# Designing a minibinder against a helix-and-strand face of Ribonuclease PH

The surface to cover here is mostly one side of a helical stretch of the target, with greasy residues along its middle and charged and polar ones around them. Beside it lies a small strand patch carrying an acidic residue. The target is Ribonuclease PH from Bifidobacterium, an enzyme that trims RNA ends, and the binder is a 69-residue minibinder.

Every structure below is predicted, and every verdict on binding comes from scoring the interfaces in those predictions, not from an experiment.

Target sequence: MNDENTLWTYQLNPFHLPGMQGRIALGTCGLVVPVTINCYYREAPETYAPEFCKRHSFIVCRLACMLVDAIRGRGVTEMMRRHLSQECIERIEFMWELMRSYECTSQSGIVDDHIKRFPTVPRWMEVSLVSNDRIEYNVNVDVGKSVFHSTLVFRKRASKWVAVHADVG

Starting binder: SNPFADALELLIILLMILMRDGSPEVKAVLLEILDKIDDYVDGLDATGQEDTFANVKRLIDKMKDFVRR

Predicted starting complex, target first:
Amino acid sequence: MNDENTLWTYQLNPFHLPGMQGRIALGTCGLVVPVTINCYYREAPETYAPEFCKRHSFIVCRLACMLVDAIRGRGVTEMMRRHLSQECIERIEFMWELMRSYECTSQSGIVDDHIKRFPTVPRWMEVSLVSNDRIEYNVNVDVGKSVFHSTLVFRKRASKWVAVHADVG
Amino acid sequence: SNPFADALELLIILLMILMRDGSPEVKAVLLEILDKIDDYVDGLDATGQEDTFANVKRLIDKMKDFVRR
């Protein structure tokens, strides 16, 4: 079980750059998310190591789901506070405040309880190792029939990876 | 149907834009749009919705503060 979820295979992408493909396991239902990793610089630092890629991709996949939930009005989690910059957190908190105010004011029920009932389901993740201090994540997330694309950009600050950009589209 | 809700929806869109692009050029456009939203809200009939009106005005001001950072 665990060995299948930790298996990573190396691929040479069409541009002759290092690449990896693997899977991460999420949730209690054995949800498995395919992950494709591309390295865009020659010296593959510790960030290209399989154990780091697996650990960080797992964290970011969860963060992407939490970001989609926060935009839908569920607020910021402690895990988001640990990994996102203060500026990102403040903007997400303001977004949540706007969304809550909209729901209270609209009275339309346009976003009815069906949307709140569907779980956030990540479908795939693409990771770009842009440099030794920049990683870009794209996570495709389903909520019922709706598809969300979450983009997170991490920078290394004082030996810690922090998301300096996070959006959902 | 509710113009206060429409204004809030616009603020949500503007914040999404700001989160993607905080350049001085985009910020200048966002402030111009926020002034227009502010004027629109000032012209609405808030009878029976005074708390909503006050909250929307507060959120517009807060959005301007975020853009000006």

On the target, the greasy centre is F94, M95, L98 and M99, flanked by E90, R91 and E97, with S101, Y102 and T105 at one end and the strand residue D167 near the other. The binder covers this with helix 1 (L8, L11, I12, L15, M16, M19, R20) and helix 3 (N55, R58, L59, K62, M63, F66). Each mutant is compared with the reference, meaning the best design so far.

## 1. F4Q

F4 sits near the start of the binder's helix 1, and this mutant swaps its aromatic ring for a polar amide. The calculation neither favors nor disfavors it, so the reference stays. F4 only grazes the target's T105, and Q4 does the same. With so little contact at stake, the side chain probably has little to say here.

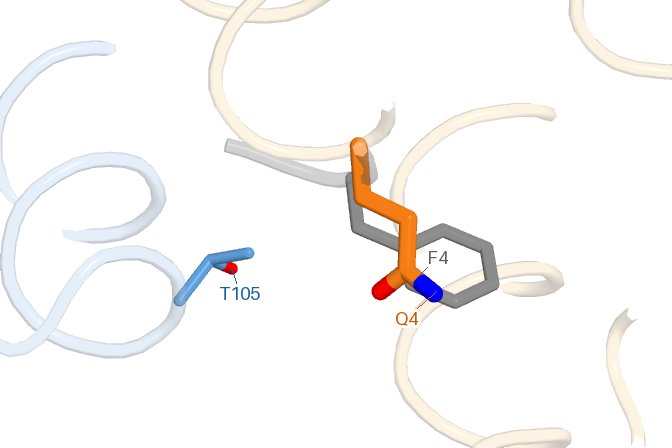
Close-up of F4Q beside the target's T105, with the old side chain gray, the new one orange and the target blue. In every panel, a dashed line is a polar contact in that particular model; only those that persist from model to model count as bonds in the text.

## 2. L15Q/K62F/F66L

Three changes land together: L15Q in the middle of helix 1, and K62F and F66L on helix 3. The mutant is strongly disfavored by the calculation, and the reference stays. In the reference, L15 packs against F94, M95 and L98 of the target, K62 touches F94 and pairs with E97, and F66 covers E90, R91 and F94. The mutant has no reliably predicted pose, so none of these contacts can be counted on. A polar amide facing a greasy patch is a plausible problem, but the trio can't be untangled from this result.

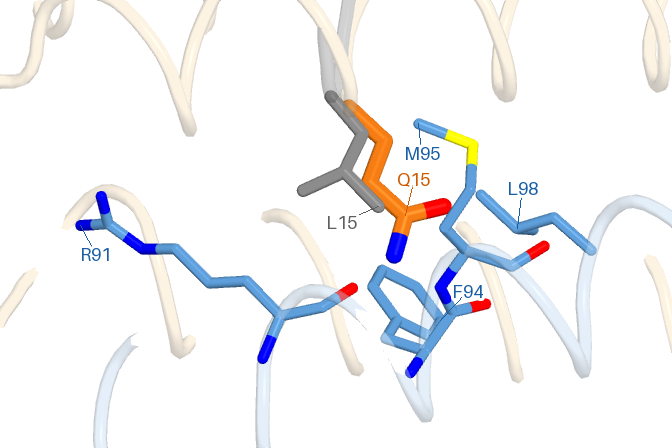
Close-up of L15Q, laid onto the earlier design's pose, near the target's R91, F94, M95 and L98.

## 3. L18M

L18 is on helix 1, at the edge of the interface near the target's R91. Changing it to methionine leaves the prediction about where it was, and the reference is kept. Both side chains merely brush R91. Leucine and methionine are both hydrophobic and similar in size, which likely explains the lack of effect.

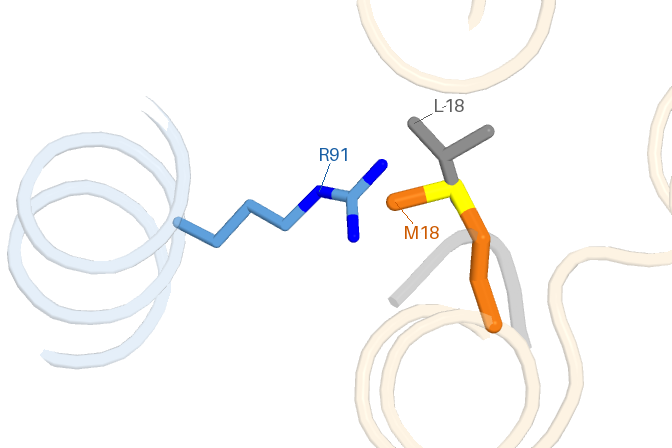
Close-up of L18M near the target's R91.

## 4. K62F

Here K62 on helix 3 becomes phenylalanine with nothing else altered. The calculation strongly disfavors it, so the reference is unchanged. K62 does two jobs: it lies against the target's F94 and forms a salt bridge with E97. Phenylalanine could in principle suit F94, but it has no charge to offer E97, and that is the likely weakness. The predicted pose is no longer dependable. This single change is enough for a large loss, though that doesn't clear L15Q or F66L from mutant 2.

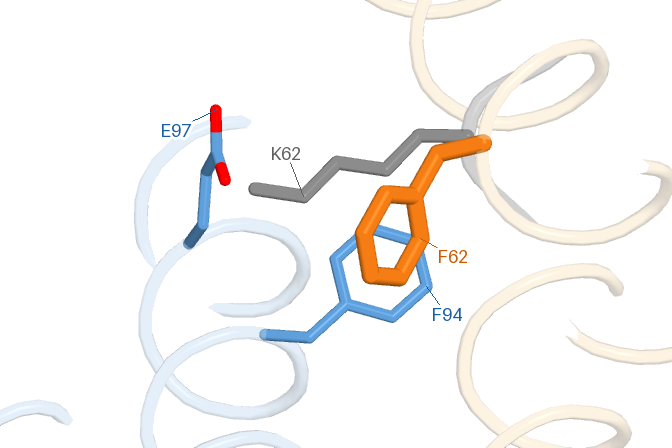
Close-up of K62F, laid onto the earlier design's pose, near the target's F94 and E97.

## 5. F4Y

Back at F4, the change to tyrosine keeps the ring and adds a hydroxyl. It comes out level with the reference, which stays. Y4 grazes T105 just as F4 does, while the neighboring A5 loses its contact with T105. As with F4Q, the position seems too peripheral to matter much.

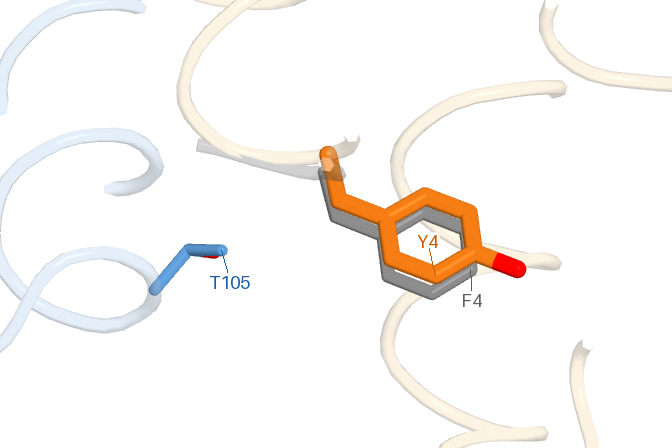
Close-up of F4Y near the target's T105.

## 6. L15F

L15, in the middle of helix 1, becomes phenylalanine. The calculation plainly favors this mutant, and it becomes the new reference. F15 keeps all of leucine's contacts with the target's F94, M95 and L98 and adds R91. On helix 3, the binder's M63 also picks up L98. The larger aromatic side chain probably fills more of this greasy surface.

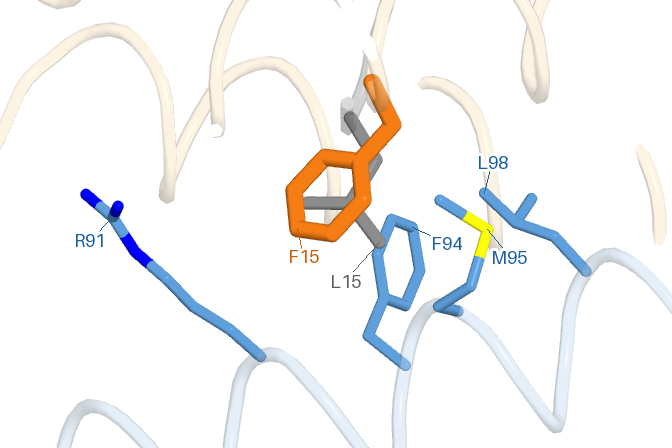
Close-up of L15F near the target's R91, F94, M95 and L98.

## 7. L11D/M16K/L59V

This mutant puts charges at two helix 1 positions, L11D and M16K, and trims L59 to valine on helix 3. It is strongly disfavored, and the reference holds. Before, L11 packs on the target's L98, M16 on M95, and L59 on F94, E97 and L98. Afterwards the binder shifts in the prediction and none of the three keeps a steady contact. Charged groups are a poor match for L98 and M95, which may be what unsettles the pose, but the share owed to each change is unknown.

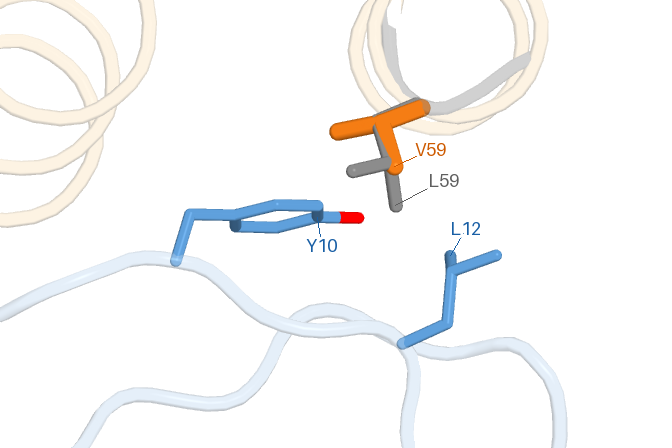
Close-up of L59V, with the old binder laid onto the new pose, near the target's Y10 and L12.

## 8. N55S

N55 on helix 3 hydrogen-bonds to the target's S101, and serine is a shorter polar replacement. The calculation sees no real difference, and the reference remains. S55 just grazes S101 without the hydrogen bond, and T52 of the binder lets go of T105. Serine's shorter reach may explain the lost bond, yet the prediction doesn't suffer for it.

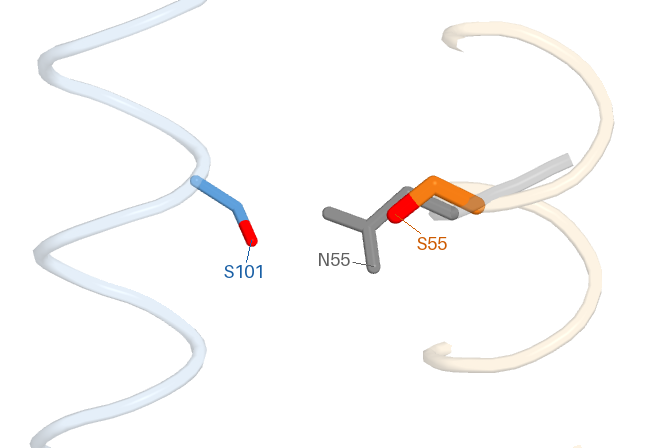
Close-up of N55S near the target's S101.

## 9. L18F/R20K/N55H

Two changes fall near the end of helix 1, L18F and R20K, and one on helix 3, N55H. Together they are plainly favored by the calculation, and the mutant becomes the new reference. L18 had only brushed the target's R91, whereas F18 packs on it. R20 had been loosely placed near D167, V168 and G169; K20 packs on D167 and G169 and forms a salt bridge with D167. H55 keeps the hydrogen bond to S101. M19 gains M95, while T52 loses T105. The new charge pairing at D167 is a likely contributor, but the gain belongs to the set.

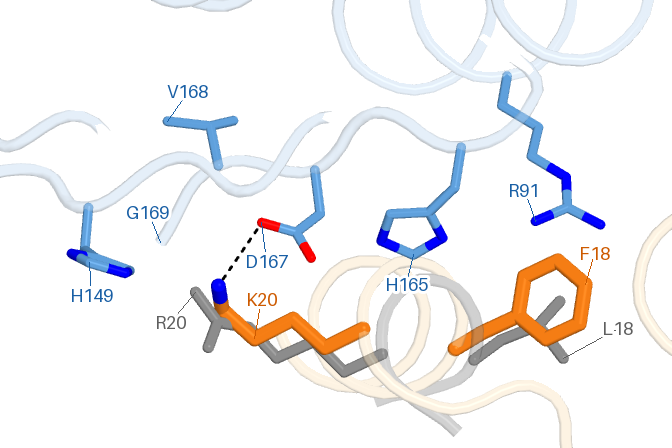
Close-up of R20K and L18F near the target's R91, H149, H165, D167, V168 and G169.

## 10. G22P

G22 lies in the loop after helix 1 and has no steady contact with the target. Proline there leaves the prediction essentially level, so the reference stays. P22 grazes R91, and M19 now packs on R91 too. These small additions don't register, and the contacts don't say why.

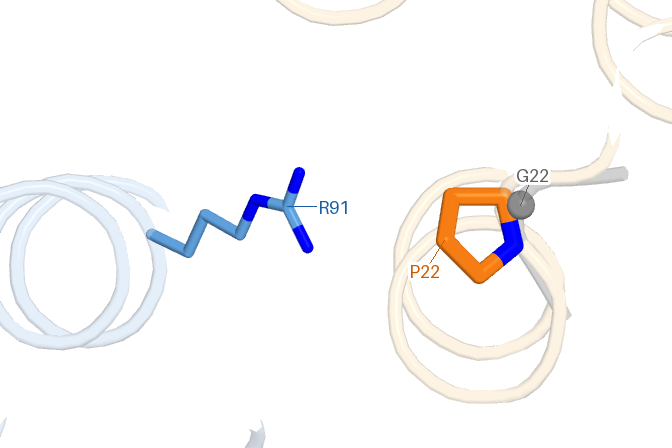
Close-up of G22P near the target's R91.

## 11. F66H

F66, toward the end of helix 3, packs on the target's E90, R91 and F94. Replacing it with histidine is neither favored nor disfavored, and the reference is kept. H66 still covers E90 and F94 but gives up R91. Histidine is also a flat aromatic ring, which may be why the swap is tolerated.

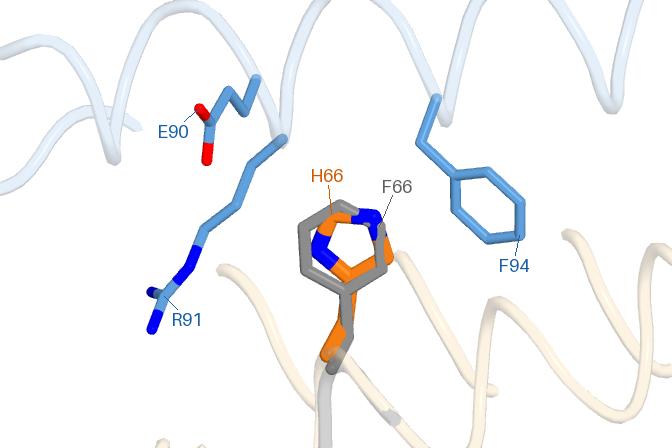
Close-up of F66H near the target's E90, R91 and F94.

## 12. E9N/F15Y/K20L

All three changes are on helix 1: E9N, F15Y and K20L. The calculation strongly disfavors the mutant, and the reference stands. N9 still packs on the target's Y102. Y15 retains every contact of F15 and adds a hydrogen bond to the backbone of R91. The visible damage is at position 20, where leucine merely skims D167 and the salt bridge is gone; M19 also loses M95. Removing the positive charge opposite D167 is the most natural suspect, though no mutant here tests it alone.

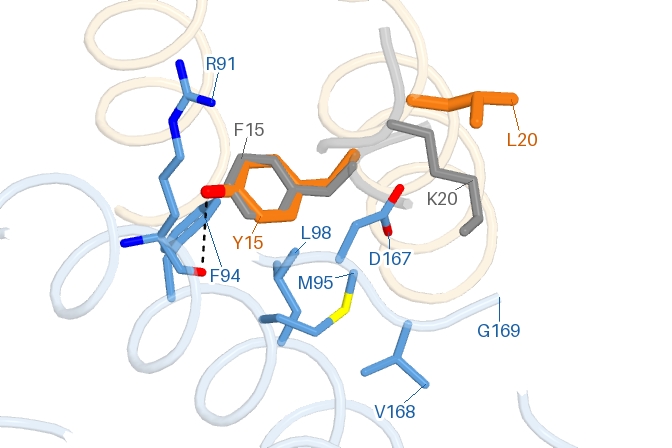
Close-up of F15Y and K20L near the target's R91, F94, M95, L98, D167, V168 and G169.

## 13. I12V/M19H/H55T

I12V and M19H alter helix 1, and H55T alters helix 3. This combination is strongly disfavored, leaving the reference in place. V12 holds the target's L98 and M99 but loses Y102. H19 trades M95 for R91, keeps D167 and hydrogen-bonds to the backbone of A166. T55 only grazes S101, without the hydrogen bond. The smaller valine plausibly covers less surface, but these modest losses don't clearly account for so large a drop.

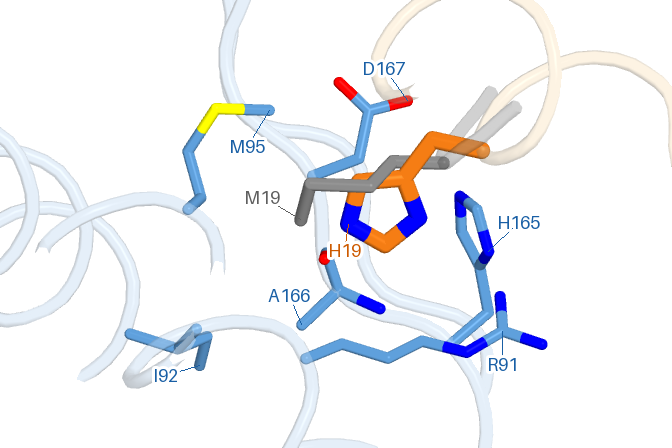
Close-up of M19H near the target's R91, I92, M95, H165, A166 and D167.

## 14. L11Y/F18S/F66Y

L11Y and F18S change helix 1, and F66Y changes helix 3. The mutant is strongly disfavored by the calculation, so the reference doesn't move. Y11 and S18 have no steady contact with the target, where L11 had packed on L98 and F18 on R91. Y66 keeps R91 and F94 but not E90. Nearby, M19 loses D167 and K20 loses its salt bridge there. Serine is probably too small to replace phenylalanine's contact, but the blame can't be divided among the three.

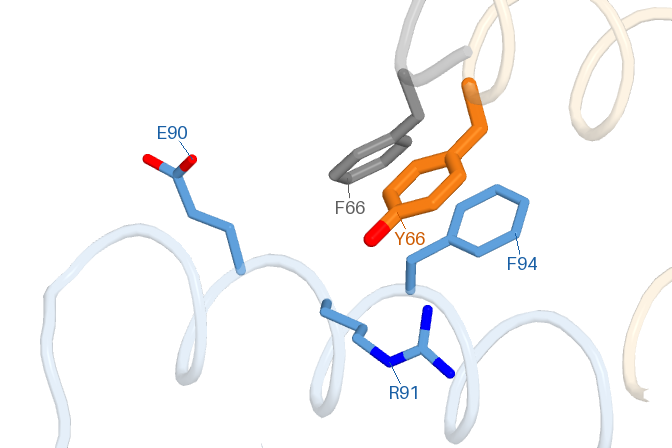
Close-up of F66Y near the target's E90, R91 and F94.

## 15. F15L/M16P/K62P

F15L and M16P sit side by side in helix 1, while K62P falls within helix 3. The calculation strongly disfavors this mutant, and the reference remains. No trustworthy pose is predicted, so the contacts of F15 with R91, F94, M95 and L98, of M16 with M95, and of K62 with F94 and E97 are all in doubt. Proline tends to disrupt helices, and with one in each of two helices that is the likeliest trouble. F15L can't be judged separately.

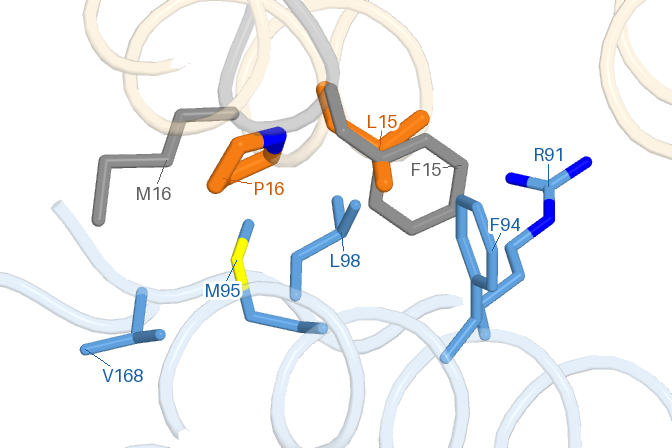
Close-up of F15L and M16P, laid onto the earlier design's pose, near the target's R91, F94, M95, L98 and V168.

## 16. M63T

M63 on helix 3 packs on the target's F94 and L98, and threonine is shorter and more polar. The outcome is level with the reference, which stays. T63 keeps F94 and drops L98, while N2 gains a hydrogen bond to the backbone of T105. Neighboring hydrophobic residues still cover L98, which may soften the loss.

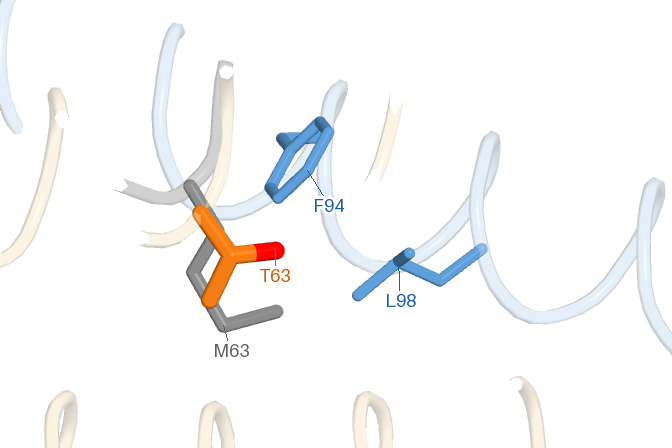
Close-up of M63T near the target's F94 and L98.

## 17. L11M/K20Y/K62R

L11M and K20Y are on helix 1, and K62R is on helix 3. The mutant is disfavored, though less severely than the worst ones, and the reference is retained. M11 still packs on L98, and R62 preserves both the F94 contact and the salt bridge with E97. Y20, however, only skims H165 and D167, and M63 loses L98. The missing charge opposite D167 again looks like the likeliest cause, without being isolated.

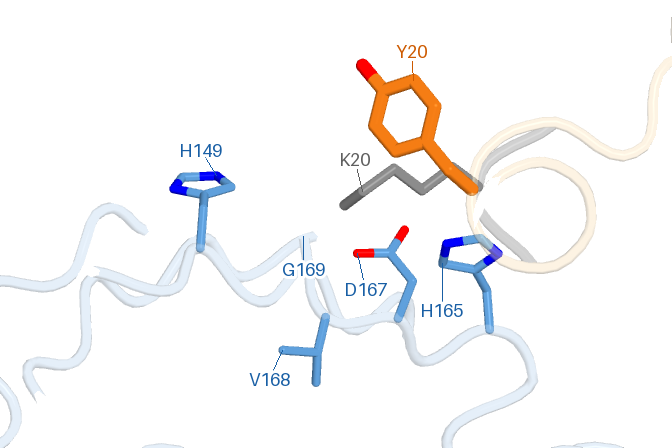
Close-up of K20Y near the target's H149, H165, D167, V168 and G169.

## The best design

The overall best is the mutant from trial 9, which carries L15F, L18F, R20K and N55H. The calculation strongly favors it over the starting binder, and its predicted interface is confident.

Final binder: SNPFADALELLIILFMIFMKDGSPEVKAVLLEILDKIDDYVDGLDATGQEDTFAHVKRLIDKMKDFVRR

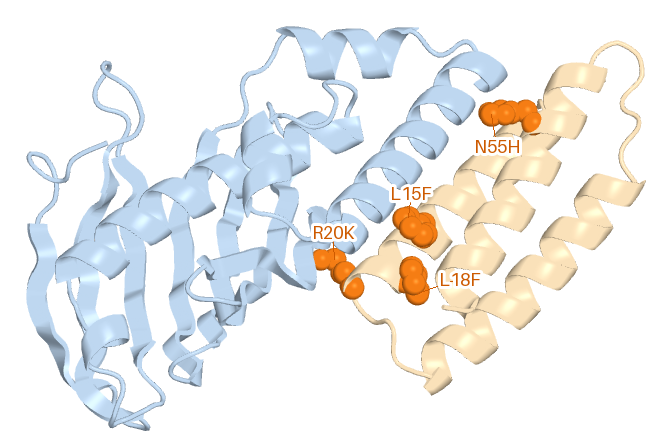
The whole final complex, target pale blue and binder pale orange, with the side chains that differ from the start shown as orange spheres.

## What this target wants from a binder

The predictions favor a greasy core with well-placed positive charges around it. The core faces F94, M95 and L98 of the target. Position 15 of the binder serves it best with phenylalanine, the one gain here that comes from a single change. Leucine also works there in the starting design, while glutamine appears only in a failed group. L11, I12, M16 and L59 support the same core, and the mutants altering them all do worse, but always alongside other changes.

Position 62 needs to satisfy both F94 and E97. Lysine does, and phenylalanine alone is enough to ruin the prediction. Arginine keeps both contacts, but its effect on the outcome is unresolved. At position 20, lysine facing D167 belongs to the best design, and both uncharged replacements sit in disfavored mutants, so a positive charge is the sensible choice, if not a proven one. Phenylalanine at 18 and histidine at 55 share in the same combined gain, so their own worth is uncertain; serine at 55 costs nothing in the earlier reference, even without its hydrogen bond to S101.

Other places are forgiving: position 4 accepts glutamine or tyrosine, 22 accepts proline, 63 accepts threonine, and 66 accepts histidine. What the predictions advise against is losing the charge at 62. More tentatively, they also warn against putting charges against the greasy core, prolines inside the helices, or uncharged side chains opposite D167.